The target is the bacterial peptide methionine sulfoxide reductase MsrA.

Target sequence: MEQAIIAAGCFWCTEAIFKRLIGVEQVEVGFTGGTVPHPTYKEVCTGQTGHAEAIRITYDPKVCSYLDILEVFWQAHDPTTLNRQGDDVGTQYRSAIFYLNESQHQAALLSREQVAKLWEAPIVTEIVPAWEFYPAQEDYLINYYENNTDRGYCIFTIAPKINKIHDLFIQKIKPIYQALEHENRTQETL

Starting minibinder: QSRRRKRLKIMLKILMERLKKIMKEAAELLKNKGDDGSDDRLEALKREIRQDMKEVRIIKKAAKQ

Every structure here is a prediction, and calculation rather than experiment decides whether an edit strengthens, weakens or maintains binding.

## Variant 1: position 40

What does D40S do in the binder's second helix? The calculation is indifferent, so the starting design remains the parent sequence, the best so far. Serine keeps aspartate's hydrogen bond to the target's K42 backbone and trades the one to Y41 for a backbone bond to Y140, apparently an even exchange.

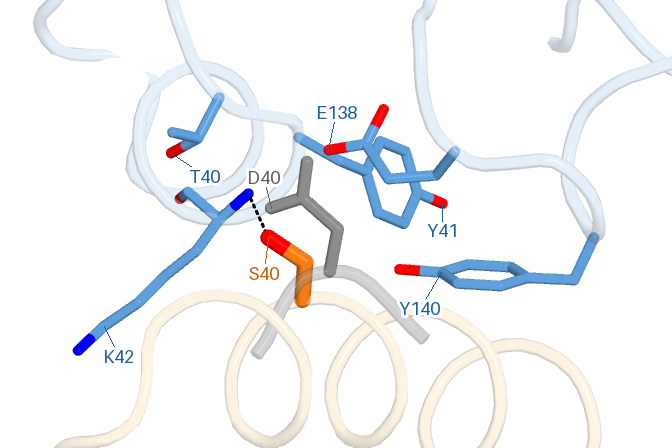
D40S near target Y41, K42 and Y140, with the old side chain gray, the new one orange and target residues blue. The close-ups each come from a single predicted structure, whose polar contacts are dashed; some don't hold up in repeat predictions, and the text doesn't count them.

## Variant 2: positions 18 and 37

How does R18N/G37D, one edit in each helix, fare? It is favored by the calculation and becomes the parent sequence. Asparagine preserves arginine's hydrogen bond to the target's D150 backbone and rests against R151, while the new aspartate only grazes target E138 and Y140. Removing a positive charge near R151 may help, though neither edit is tested alone.

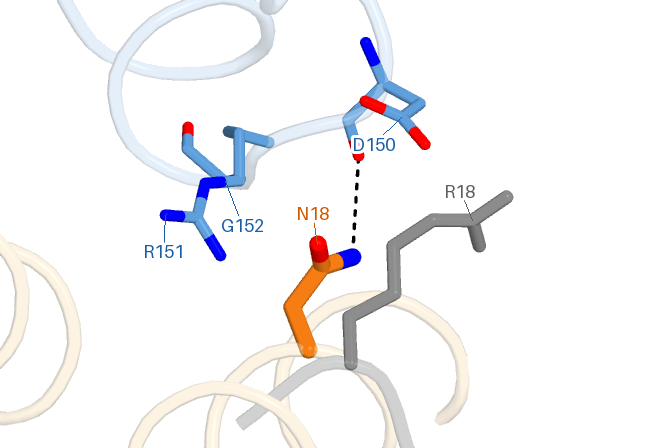
R18N beside target D150, R151 and G152.

## Variant 3: positions 29, 40 and 48

What happens with L29V/D40S/E48D? The calculation strongly disfavors it, and no reliable complex emerges. Binder L29 has no lasting target contact, and D40S was harmless earlier. Suspicion therefore falls on binder E48, which lies against target W12, hydrogen-bonds to Y144 and forms a salt bridge with R151. A shorter acid may not reproduce that geometry.

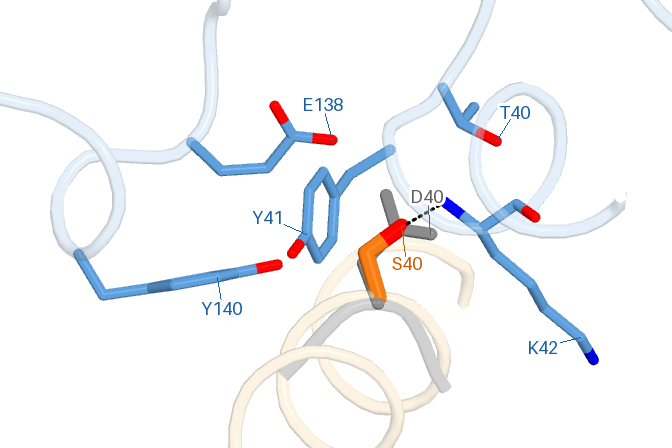
D40S with target T40, Y41, K42, E138 and Y140.

## Variant 4: positions 10 and 44

Where does I10T/A44L leave the design? It is disfavored, and the parent sequence stands. Binder position 10 makes no regular target contact either way. At 44, leucine meets target W12 and Y140 just as alanine does, but binder E48 loses its contact with W12. Leucine may crowd this aromatic patch, although threonine could also weaken the first helix.

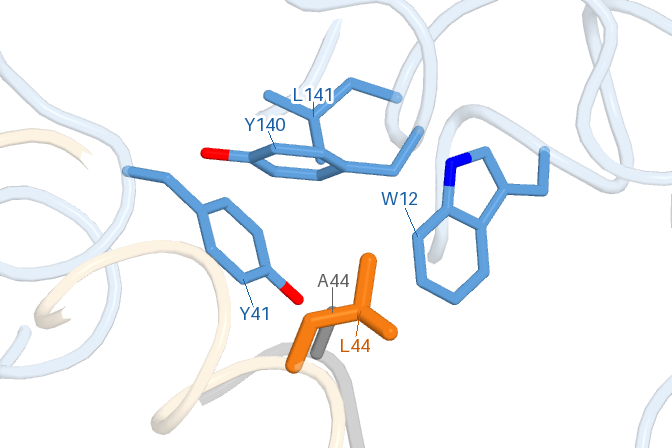
A44L among target W12, Y41, Y140 and L141.

## Variant 5: positions 7 and 25

Does R7W/E25A, in the first helix, make a difference? The calculation sees little, and neither edit is kept. Tryptophan settles against target L190, whereas arginine only brushes T189, and alanine gives up glutamate's salt bridge to target R151. The gain and loss may cancel, or both may be minor.

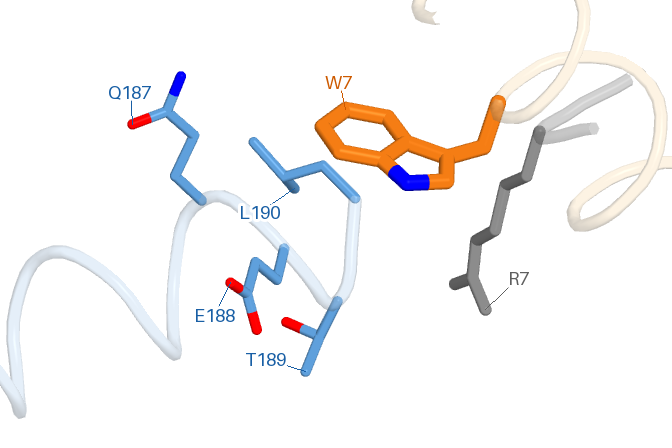
R7W near target residues Q187 to L190.

## Variant 6: positions 15, 48 and 50

How is L15F/E48K/R50H judged? It is heavily disfavored, with no trustworthy binding arrangement. In the parent sequence, L15 touches target F156 and R50 only skims target D88 and Y93. Lysine at 48 would bring a positive charge toward target R151 in place of a salt bridge. That is a plausible cause, though the other edits may contribute.

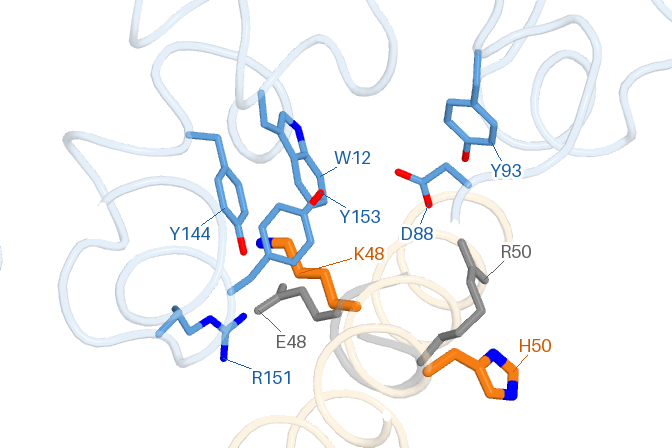
E48K and R50H, overlaid on the parent sequence's pose, with target W12, D88, Y93, Y144, R151 and Y153.

## Variant 7: positions 41 and 48

What comes of R41V/E48W in the second helix? The calculation disfavors it sharply and cannot place the binder with confidence. Binder R41 normally leans on target Y140, and valine is a poorer helix former. Tryptophan at 48 may be too bulky for glutamate's place beside target W12 and Y144.

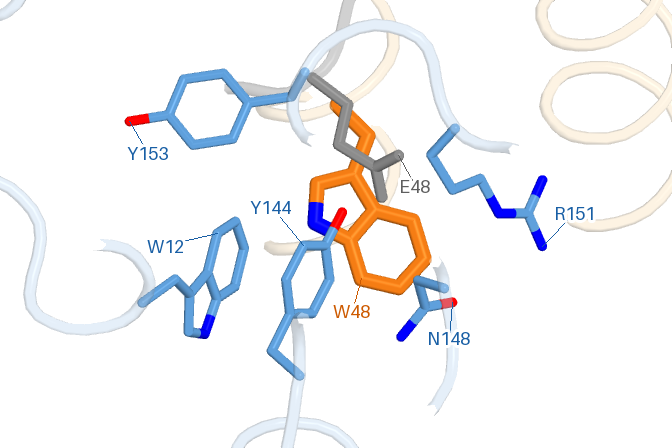
E48W amid target W12, Y144, R151 and Y153.

## Variant 8: position 40

What does D40S do on the sequence that now carries R18N/G37D? This time it is favored and joins the parent sequence. Serine retains the hydrogen bond to the target's K42 backbone, loses the Y41 contacts and removes a negative charge close to target E138. With an aspartate now at binder position 37, relieving that repulsion may matter more than before.

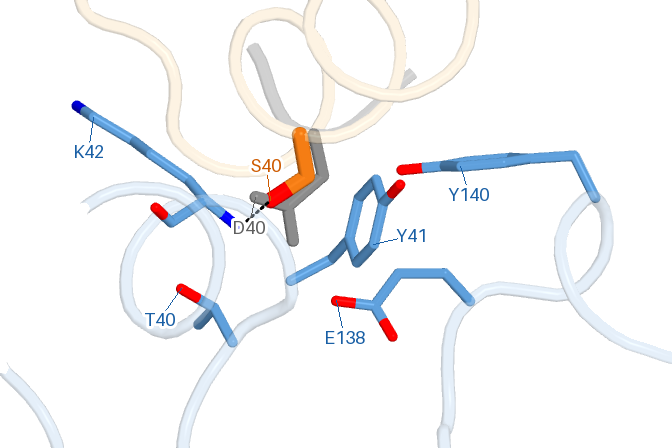
D40S alongside target Y41, K42, E138 and Y140.

## Variant 9: positions 14, 44, 51 and 55

How does the binder respond to I14M/A44V/Q51F/E55L? The calculation favors the set, and it is carried forward. Methionine reaches target I155, which isoleucine did not, and valine keeps alanine's contacts with target W12, Y41 and Y140. Phenylalanine gives up glutamine's hydrogen bond to target D88 and lies against G152 and Y153. Leucine replaces an acid beside target F156 and also meets G152. Better nonpolar coverage probably explains the gain, but no single edit can be credited.

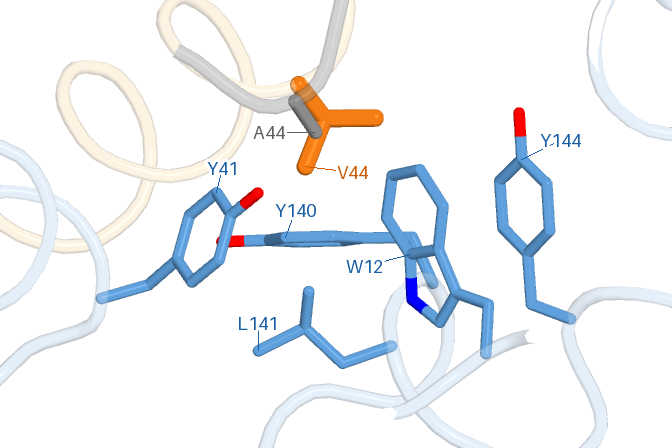
A44V with target W12, Y41, Y140, L141 and Y144.

## Variant 10: positions 41 and 43

Do the charge reversals R41E/E43K matter? The calculation rates them about level with the parent sequence, which stays. Glutamate at 41 still touches target Y140. Lysine at 43 still lies along target Y41 and K42, and adds C45. Packing may count for more than charge at these positions.

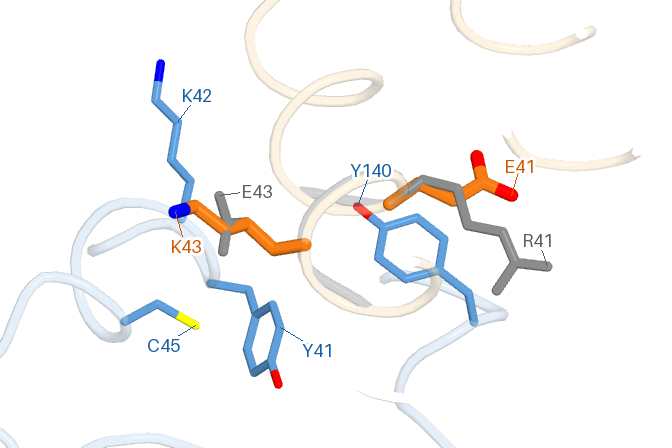
R41E and E43K near target Y41, K42, C45 and Y140.

## Variant 11: position 48

What is the effect of E48N alone? It is neither favored nor disfavored, and is not kept. Asparagine loses the salt bridge to target R151 but holds the hydrogen bond to Y144. The bridge thus looks dispensable here. Since asparagine is as short as aspartate, length alone cannot readily explain the E48D variant.

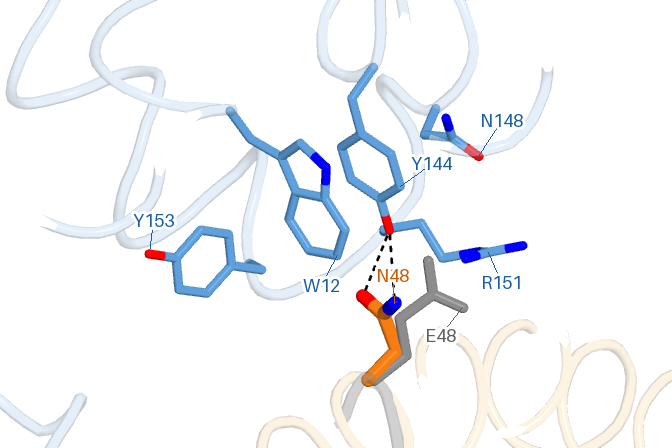
E48N with target W12, Y144, N148 and R151.

## Variant 12: positions 40 and 55

How does S40T/L55M compare? The calculation has no real preference, so the parent sequence is unchanged. Threonine exchanges serine's bond to the target's K42 backbone for one to E138, and touches Y41, Y140 and L141. Methionine stays on target F156 but leaves G152. Extra contacts do not necessarily improve predicted binding.

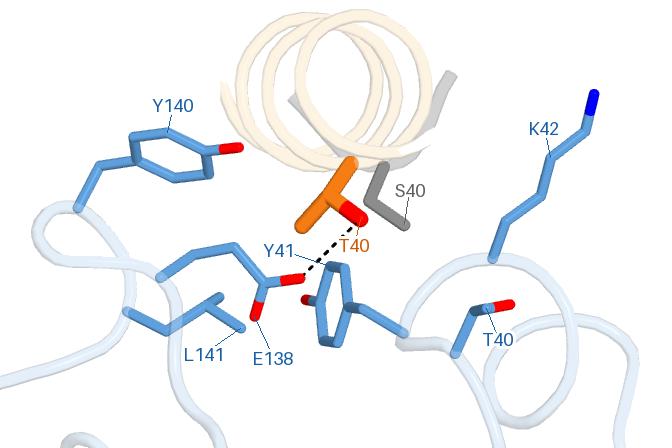
S40T among target Y41, K42, E138, Y140 and L141.

## Variant 13: positions 39, 44, 48 and 52

What follows from D39W/V44M/E48D/D52I? The variant is strongly disfavored and yields no dependable complex. It removes binder D39's salt bridge to target K42 and binder D52's hydrogen bond to the target's G152 backbone. It also lengthens the side chain facing target W12 and repeats E48D. Any of these could be responsible.

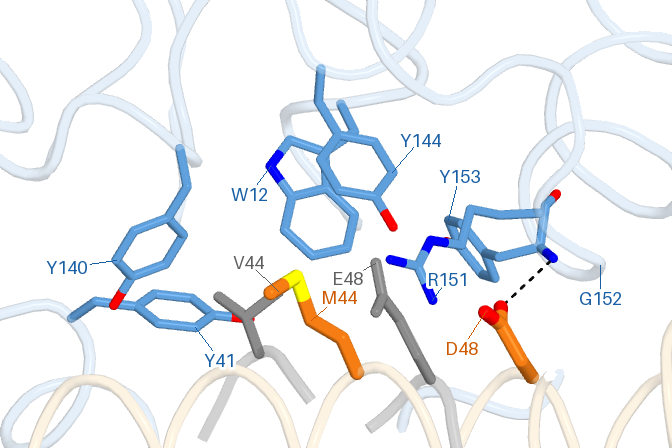
V44M and E48D with target W12, Y41, Y140, Y144 and R151.

## Variant 14: positions 10, 11 and 47

What does the calculation make of I10R/M11I/R47F? It favors these edits, and they enter the parent sequence. The new arginine just reaches target L190, and isoleucine takes over methionine's contact with F156. At 47, arginine's salt bridge to target D88 and hydrogen bonds to Y93 and Y153 give way to a ring against W12, D88 and Y153. Aromatic packing may compensate by avoiding the cost of burying a charge, though R47F is never tested alone.

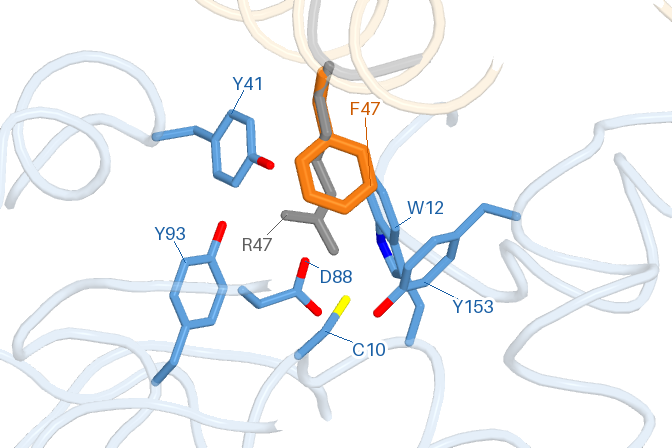
R47F surrounded by target C10, W12, D88, Y93 and Y153.

## Variant 15: positions 22, 41, 48 and 62

How does I22Y/R41L/E48N/A62K turn out? It is favored by the calculation and adopted. Tyrosine replaces isoleucine against target R151, where a ring could stack on the charged group. Leucine keeps position 41's contacts with target Y140 while removing a positive charge near R151. Asparagine again bonds to target Y144, and lysine only brushes L190. E48N was neutral alone, so the gain probably comes from its companions or the combination.

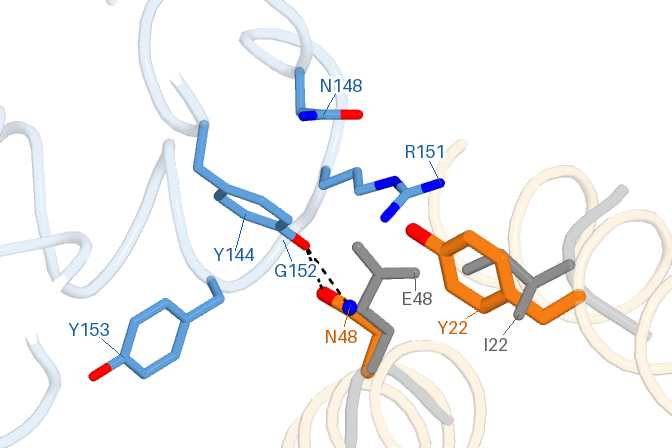
E48N and I22Y near target Y144, N148, R151 and Y153.

## What the target wants

Variant 15 is the best design overall, and the calculation favors it over the start by a wide margin.

Final sequence: QSRRRKRLKRILKMLMENLKKYMKEAAELLKNKGDDDSDSLLEVLKFNIRFDMKLVRIIKKKAKQ

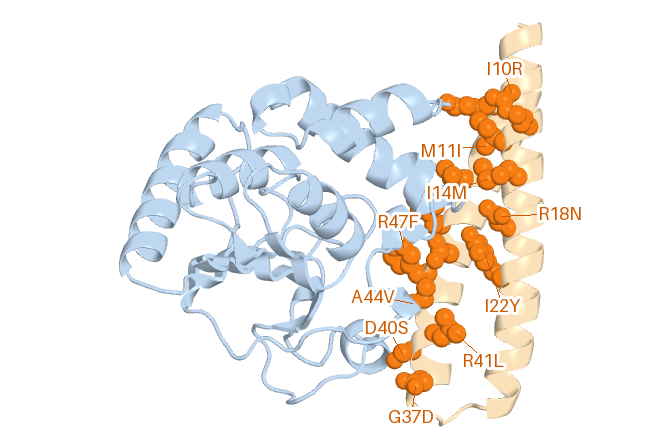
The final complex, with the target pale blue, the binder pale orange and side chains that differ from the start as orange spheres.

The predictions favor a largely nonpolar face on the binder's second helix: a compact valine at 44 against target W12, Y41 and Y140, aromatic rings at 47 and 51 around Y153, and leucine or methionine at 55 on F156. From the first helix, nonpolar residues at 11 and 14 cover target F156 and I155. Most of these preferences come from grouped edits.

Polar groups are favored at specific anchors: serine or threonine at binder position 40, asparagine at 18 for the target's D150 backbone, and glutamate or asparagine at 48 for target Y144. Near target R151, the favored design uses uncharged residues, including tyrosine at 22 and leucine at 41.

The predictions argue against an acid at 40 alongside one at 37. They also argue against leucine or methionine at 44 and aspartate, lysine or tryptophan at 48, although each of those is tested only with other edits.